How a nanobody can grip a charged, alanine-rich helix on an ACT domain-containing protein

The chemical problem here is a mixed surface. The target is an ACT domain-containing protein from Streptosporangiales, and the site is mostly helix, with a strand edge beside it. Small nonpolar side chains offer shallow greasy ground, while arginines and glutamates of opposite charge sit almost side by side. A binder has to cover the first without leaving the second unpaired. The binder is a nanobody, changed one residue at a time, with each candidate built on the best design so far. Everything below, structures and outcomes alike, comes from computation, and no experiment has checked any of it.

Target sequence: MLAGRLDVAARLERRARSVRGRPGVTVPPPRVMILADASRTATVIEVRAHDRPGLLWRVGQALGSCGLQVRAAQVDTLGAEAVDVFYVVDEEGLPLEDPAALAAVREEVLAALR
Starting nanobody sequence: QVQLQESGGGLVQAGGSLRLSCAVSGSSISRYTMGWYRQAPGKQREFVASIDRDGYTLYRDSVKGRFTISRDNAKNTVYLQMNSLKPEDTAVYYCNARLRNPDRPGAYKHYWGQGTQVTVSS

Folding the sequences together gives this model.
């Protein structure tokens, strides 16, 4: 079990609650895109969402619940928006190519961002 | 109860076009990821296209560039525009509404239509 990750999650959630209600911050709704042909060895997922503490952990948890491993992540910020790119593989180390499975992964990541 | 009714199937020559419609009753499609699947005789049902609540689309590679999924939330209807049809597109096409279970991550509820036959002659 991932006891250490759960402890980190609790700390991040408490911090997120402390920043709740920041006035004047307006960002677009979260977006999750599958970047076809961006890699031959991994599935590439771009996430754009309000930059907040715990964002990477939330996305990582969602990807893990889908049976995916994050091989690499490129983290960046554009204004108040996080722009993160995740390189993920399945349990066999292969890209996820089934479009139905990709649709489900995208939905899980979006749910984690809302 | 959510009900899905497909229409627009038929017989068409290779290279032709068809537009499938899926009218939904009993719930607003704005709640769902909508999709199209197909099943040819003796084969497993396969994914064709999906459109999520935000308008993001995914396609089976073999139909990308030829098929376009769209949704009209005001009419509670989903469409599949099928261009440049090939004999291998011959199948029963099923509309699908998928709802994420908020209490159980990774669990989904699926609603299916009864299907519409598309036949592409060579």
């Amino acid at each position: 079990m991932l006891a250490g990750r759960l402890d980190v999650a609790a700390r991040l959630e408490r911090r997120a609650r402390s920043v709740r209600g920041r006035p004047g911050v307006t960002v677009p709704p979260p977006r999750v895109m599958i970047l076809a042909d961006a890699s031959r060895t991994a599935t590439v997922i771009e996430v754009r969402a309000h930059d907040r503490p715990g964002l990477l952990w939330r996305v990582g948890q969602a990807l893990g619940s889908c049976g995916l491993q994050v091989r690499a992540a490129q983290v960046d910020t554009l204004g108040a928006e996080a722009v993160d790119v995740f390189y993920v593989v399945d349990e066999e180390g292969l890209p996820l190519e089934d479009p139905a499975a990709l649709a489900a992964v995208r939905e899980e990541v979006l749910a984690a961002l809302r | 109860q959510v009900q899905l009714q497909e229409s627009g199937g038929g017989l068409v020559q290779a290279g032709g076009s068809l537009r499938l419609s899926c009218a939904v009753s009993g719930s607003s499609i704005s709640r769902y990821t909508m999709g199209w699947y197909r099943q040819a005789p003796g084969k497993q049902r396969e994914f064709v296209a999906s459109i999520d609540r935000d308008g993001y689309t995914l396609y089976r590679d073999s139909v990308k560039g030829r098929f376009t999924i769209s949704r009209d939330n005001a009419k509670n209807t989903v469409y599949l525009q099928m261009n440049s049809l090939k004999p291998e597109d011959t199948a029963v096409y099923y509309c699908n509404a998928r709802l994420r279970n908020p209490d159980r991550p990774g669990a989904y509820k699926h609603y299916w239509g009864q299907g519409t036959q598309v036949t592409v002659s060579s």

Numbering simply counts along each chain, so it won't match the usual antibody schemes.

In the starting model, the binder's CDR2 handles much of the charge. Its D52 pairs with the target's R106 and its D54 with the target's R114, while binder R53 sits uncomfortably near R114, like charge facing like. Binder Y56 covers target M33, I34 and R106 and hydrogen-bonds to the backbone of I34. Binder L58 rests on target L102 and A103, and framework F47 on P99 and A100. From CDR3, binder R98 pairs with target E107, R100 pairs with E108, G106 offers a backbone hydrogen bond to E108, and Y108 lies against A104.

The first candidate is T to I at position 33, in CDR1. The threonine only grazes target E107. The T33I variant's predicted binding to the target outperforms the starting design by a wide margin, so it becomes the best design so far. I33 now rests against target A103 and E107. Nearby, binder R53 gains a salt bridge with E107, while R98 gives up its own bridge there and hydrogen-bonds to the backbone of A100 instead. A plausible reason is that a nonpolar side chain suits the alanine surface better, though the charge rearrangement may matter too.

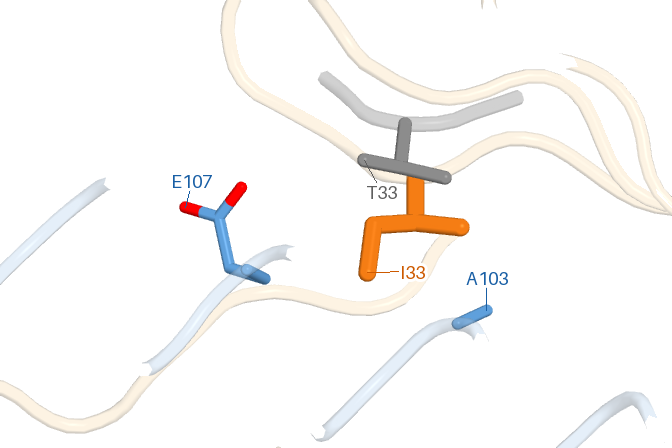
T33I in close-up, with the old side chain in gray, the new one in orange and target residues A103 and E107 in blue. Only one of the repeated predictions is pictured each time, with dashes for its possible hydrogen bonds; the text goes by what most predictions agree on, which may be fewer bonds.

Next is Y to F at position 108, in CDR3. The tyrosine lies over target A104, E107 and E108, and its side chain hydrogen-bonds to E108 and to the backbone of A104. Seemingly, the Y108F variant's affinity for the target is higher than that of the best design so far, by a plain margin in the predictions, and the replacement is carried forward. F108 keeps the same three neighbors but loses both hydrogen bonds. Perhaps those bonds do not repay the cost of burying a polar hydroxyl.

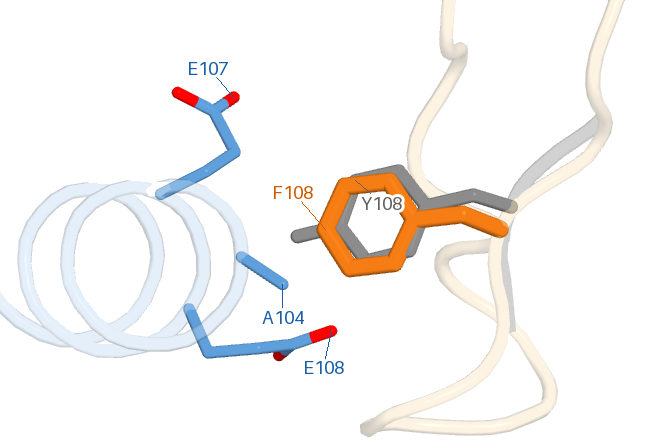
Y108F in close-up, with target residues A104, E107 and E108.

The following candidate is L to F at position 58, in CDR2, where the leucine covers target P99, L102 and A103. With the binder changed this way, what follows for binding is a predicted enhancement, again a plain one, and F58 stays in. The ring keeps those three contacts and adds target I34 and R106, although I33 loses its touch on A103. The likely gain is size: a larger aromatic side chain covers more of the nonpolar surface.

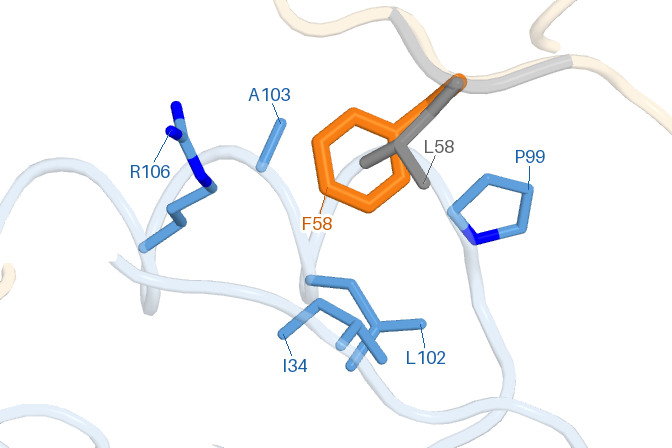
L58F in close-up, with target residues I34, P99, L102, A103 and R106.

Now D to A at position 54, in CDR2. In the current model this aspartate pairs with target R106 rather than R114. The effect of D54A on binding, judged against the best design so far, is a large predicted reduction, and the aspartate stays. The model no longer settles on a trustworthy placement for the binder, so there are no new contacts to read. The simplest inference is that R106 misses its negative partner.

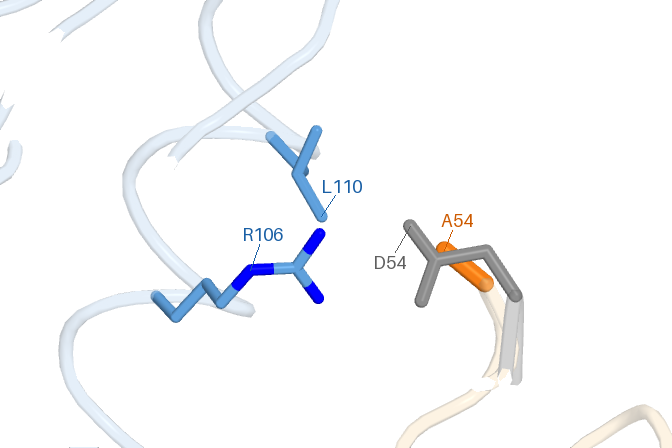
D54A laid onto the earlier design's pose, with target residues R106 and L110.

Another CDR2 candidate is D to Y at position 52, which also replaces an acid that bridges to target R106. Status of D52Y: affinity is predicted to be much diminished versus the best design so far, which stands unchanged. Again the binding mode is not reliably defined. Tyrosine carries no negative charge to offer R106 and is far bulkier than aspartate; either could be the trouble, and this candidate alone can't separate them.

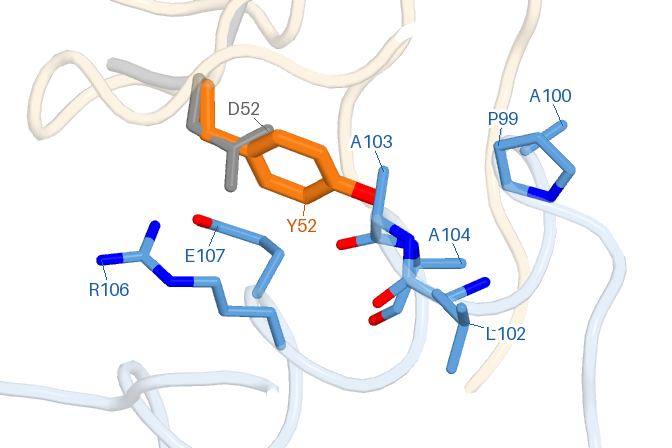
D52Y laid onto the earlier design's pose, with target residues P99, A100, L102, A103, A104, R106 and E107.

In CDR3, the next replacement is G to F at position 106. The glycine has no side chain, and its backbone hydrogen-bonds to target E108. The G106F variant's predicted binding to the target falls far short of the best design so far, so the glycine is kept. No dependable complex emerges from the model. A large ring probably doesn't fit where the backbone itself comes so close to the target.

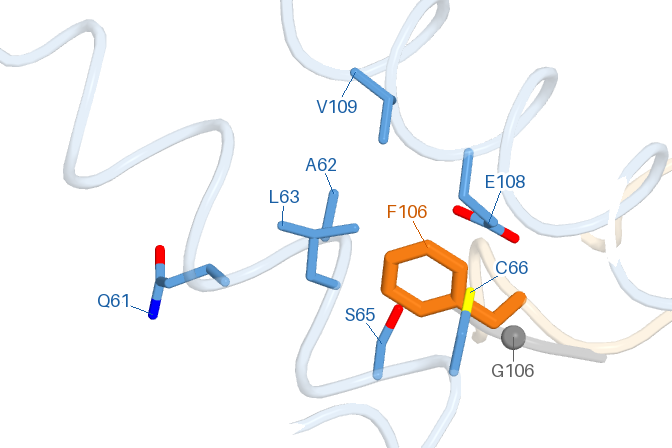
G106F laid onto the earlier design's pose, with target residues Q61, A62, L63, S65, C66, E108 and V109.

Back at position 54, the candidate is D to R, reversing the charge of the side chain that pairs with target R106. Seemingly, the D54R variant's affinity for the target is much lower than that of the best design so far, as far as the model can tell, and it is dropped. The binder's placement becomes uncertain. An arginine facing an arginine should repel, which fits the result.

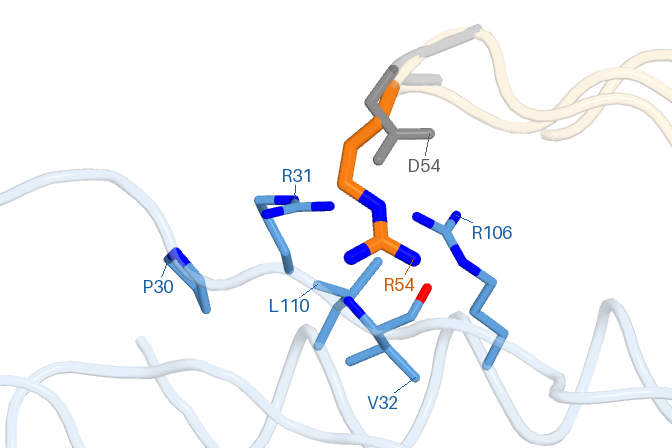
D54R laid onto the earlier design's pose, with target residues P30, R31, V32, R106 and L110.

Position 106 comes up again with G to T, a much smaller side chain than phenylalanine, at the same backbone hydrogen bond to target E108. What follows for binding is a large predicted impairment, and G106 remains. Here too the model gives no pose worth interpreting. Since both a large and a modest side chain fare badly, the spot may simply have no room for one, or may need glycine's flexibility.

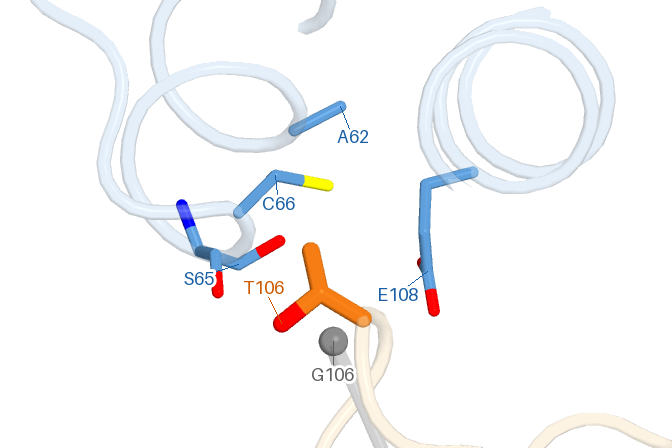
G106T laid onto the earlier design's pose, with target residues A62, S65, C66 and E108.

Also in CDR3 is D to A at position 103. This aspartate has no lasting contact with the target. The effect of D103A on predicted binding, judged against the best design so far, is neutral, and the design is left as it was. The alanine makes no steady contact either. That fits a residue outside the interface, where losing a charge costs little.

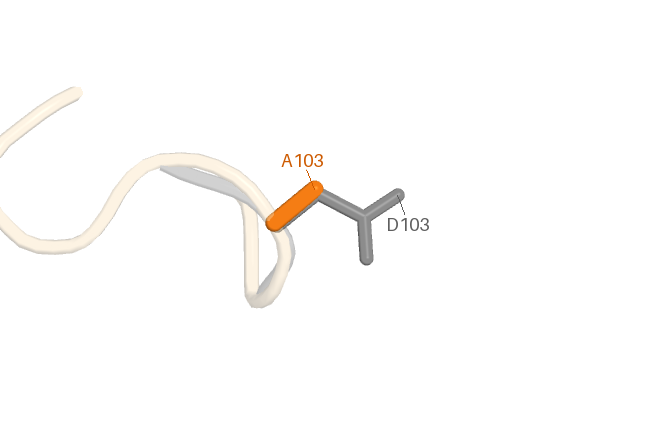
D103A in close-up, where no target residue is close enough to be drawn.

The next candidate is Y to H at position 59, in CDR2, where the tyrosine only brushes target P99. Status of Y59H: affinity is predicted to be about retained from the best design so far, and the replacement is not carried forward. H59 brushes P99 just as lightly, while binder R98 picks up contact with target A100. Position 59 seems too peripheral for the swap to matter much.

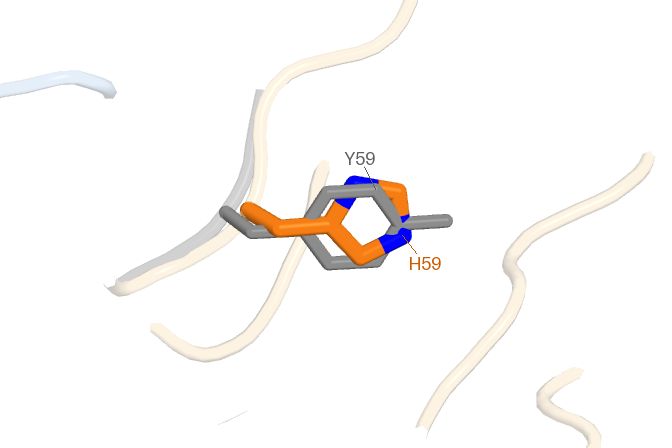
Y59H in close-up, where no target residue is close enough to be drawn.

D to G at position 54 removes the side chain altogether, and with it the salt bridge to target R106. The D54G variant's predicted binding to the target is far weaker than that of the best design so far, so D54 stays. The model again loses confidence in how the two proteins meet. Like alanine, glycine leaves R106 without its acidic partner, and it may also loosen the loop.

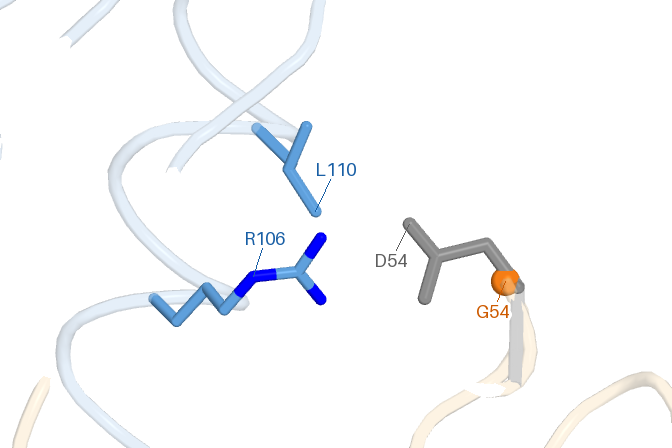
D54G laid onto the earlier design's pose, with target residues R106 and L110.

Now R to P at position 100, in CDR3. This arginine lies along target E107, E108 and A111 and forms a salt bridge with E108. Seemingly, the R100P variant's affinity for the target is much lower than that of the best design so far, by the model's account, and R100 is kept. No clear binding mode survives. Proline has no charge for E108 and also stiffens the backbone, so either effect could contribute.

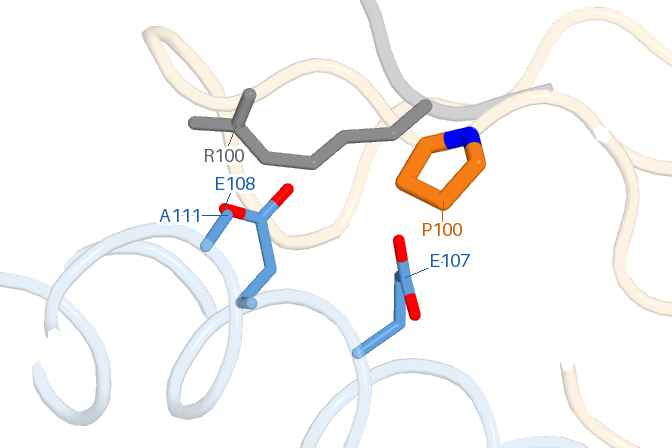
R100P laid onto the earlier design's pose, with target residues E107, E108 and A111.

A gentler version is R to K at position 100, which keeps the positive charge opposite target E108. What follows for binding is, once more, a large predicted impairment, and the arginine stays. The model can't place this variant with confidence. So positive charge alone does not appear to be enough; arginine's broader, flatter end group may suit this spot, where it both pairs and packs.

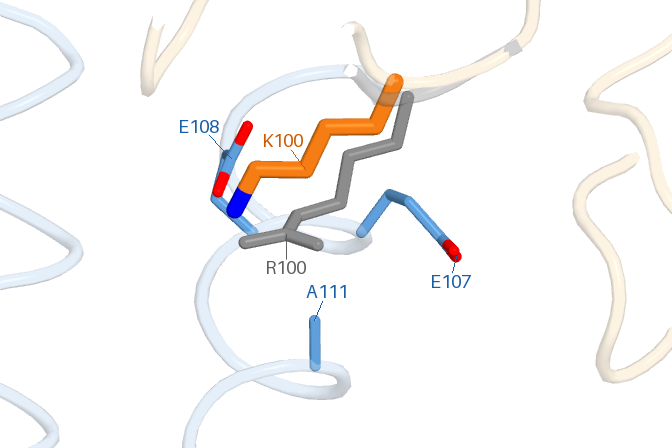
R100K laid onto the earlier design's pose, with target residues E107, E108 and A111.

At position 53, in CDR2, the candidate is R to L. The arginine now bridges to target E107 but still sits near R114, a like charge. The effect of R53L on binding, judged against the best design so far, is a large predicted reduction, and R53 remains. There is no reliable pose to inspect. Losing the partner for E107 seems to outweigh any relief from the R114 clash.

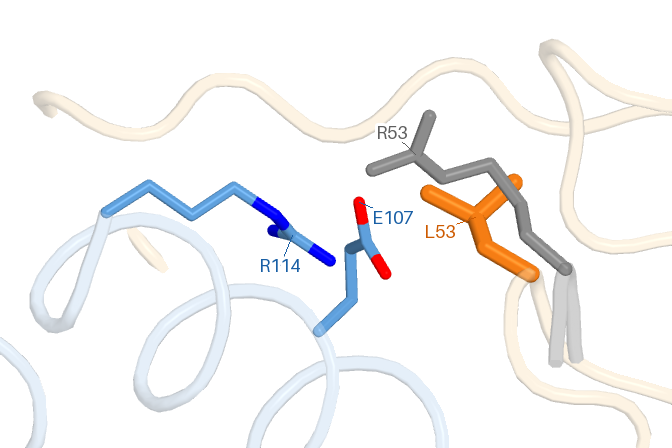
R53L laid onto the earlier design's pose, with target residues E107 and R114.

Y to W at position 59 tests a bigger aromatic where the tyrosine just reaches target P99. Status of Y59W: affinity is predicted to be roughly retained from the best design so far, which stays as it is. W59 touches P99 no more firmly, and binder R98 again gains contact with target A100. Extra ring area appears to buy little when it doesn't land on the target.

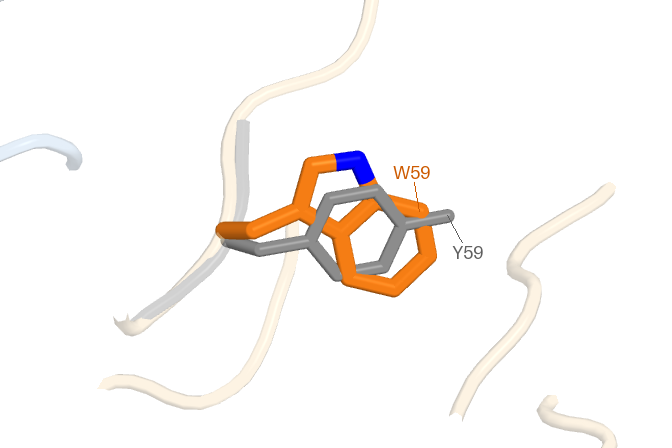
Y59W in close-up, where no target residue is close enough to be drawn.

R to Y at position 53 swaps the arginine that pairs with target E107 for a neutral aromatic with a polar hydroxyl. The R53Y variant's predicted binding to the target is far below that of the best design so far, and it is set aside. The modelled complex is no longer well defined. A hydroxyl can hydrogen-bond, but it brings no positive charge to E107.

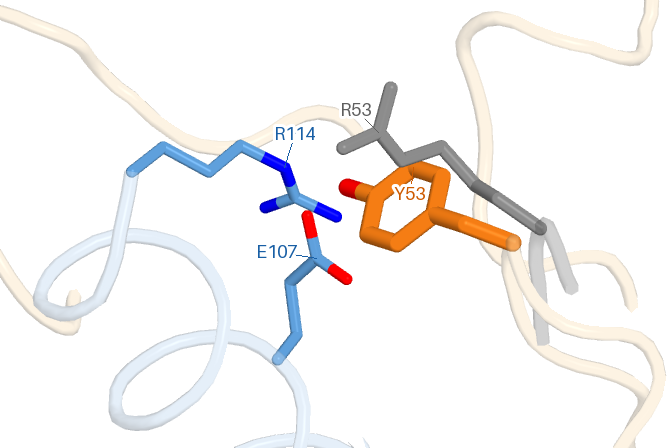
R53Y laid onto the earlier design's pose, with target residues E107 and R114.

R to F at the same position 53 drops that hydroxyl as well, again giving up the salt bridge to target E107. Seemingly, the R53F variant's affinity for the target is much lower than that of the best design so far, if the model is right, and R53 holds its place. The pose is again unsettled. Leucine, tyrosine and phenylalanine have only the missing positive charge in common, which makes it the likeliest cause.

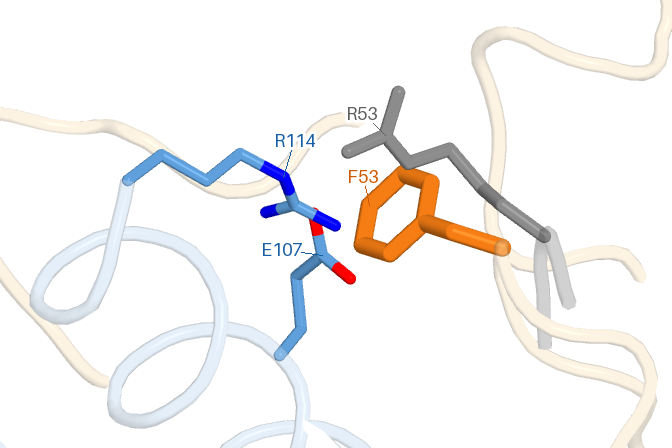
R53F laid onto the earlier design's pose, with target residues E107 and R114.

D to L at position 54 puts a greasy side chain where the aspartate pairs with target R106. What follows for binding is a large predicted impairment, and the aspartate is retained. The model finds no convincing arrangement. Leucine is similar in size to aspartate, so the lost negative charge looks like a better explanation than bulk.

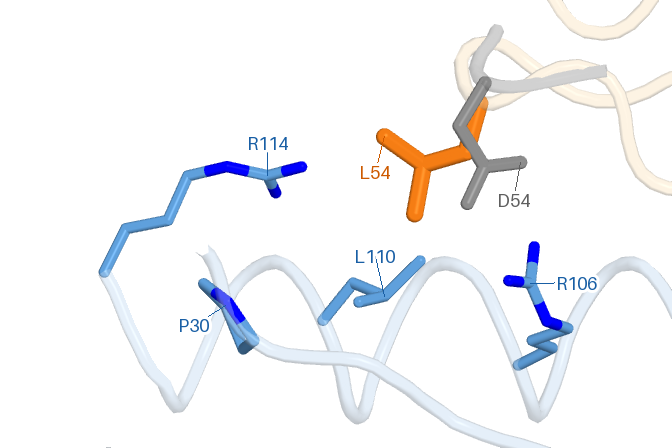
D54L laid onto the earlier design's pose, with target residues P30, R106, L110 and R114.

Then S to M at position 50, in CDR2, where the small serine only skims target A103. The effect of S50M on binding, judged against the best design so far, is a large predicted reduction, so S50 stays. This time the contacts can be read: M50 rests on target A100, binder F47 loses its own contact there, and binder D52 ends up near E107, a like charge. The longer side chain probably displaces neighbors that were already well placed.

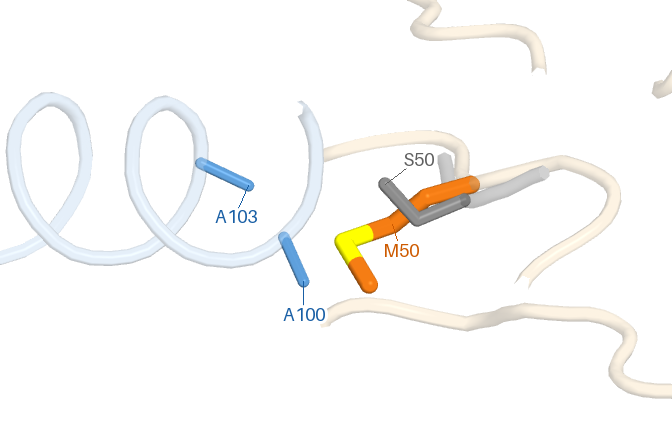
S50M in close-up, with target residues A100 and A103.

The overall best is therefore the starting nanobody with T33I, Y108F and L58F, and it is predicted to bind far better than the start, with a confidently modelled interface.

Final nanobody sequence: QVQLQESGGGLVQAGGSLRLSCAVSGSSISRYIMGWYRQAPGKQREFVASIDRDGYTFYRDSVKGRFTISRDNAKNTVYLQMNSLKPEDTAVYYCNARLRNPDRPGAFKHYWGQGTQVTVSS

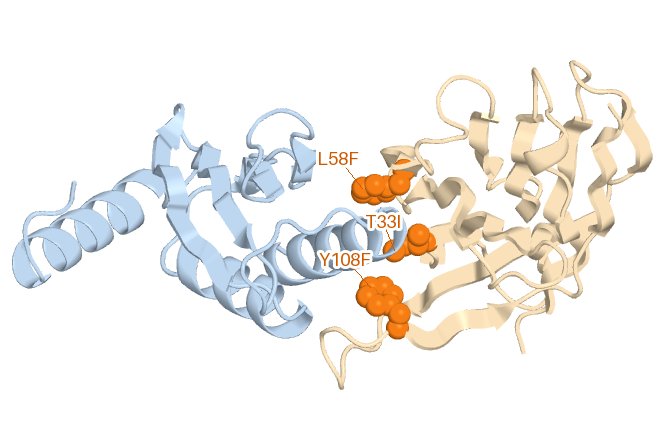
The whole final complex, with the target in pale blue, the binder in pale orange and the side chains that differ from the start as orange spheres.

What does this target want from a binder? The predictions favor matched charge first. Binder positions 52 and 54 face target R106 and call for aspartate; at 54, neutral and positive replacements all fail, while 52 rests on a single bulky swap. Position 53 wants a positive charge for E107, and position 100 wants arginine specifically, since lysine does not stand in for it beside E107, E108 and A111.

Around those pairs, the predictions favor nonpolar side chains: isoleucine over threonine at 33, and phenylalanine at 58 and 108, covering the ground from I34 and P99 to A104. Keep position 106 as glycine and position 50 small, because added side chains there are predicted to cost a lot. Positions 59 and 103 tolerate the changes tried, so they offer little leverage. F47, Y56 and R98 also touch the target in the final model, but none was varied, so their importance remains open. The things to avoid are an unpaired R106 or E107, and bulk pushed in where the fit is already close.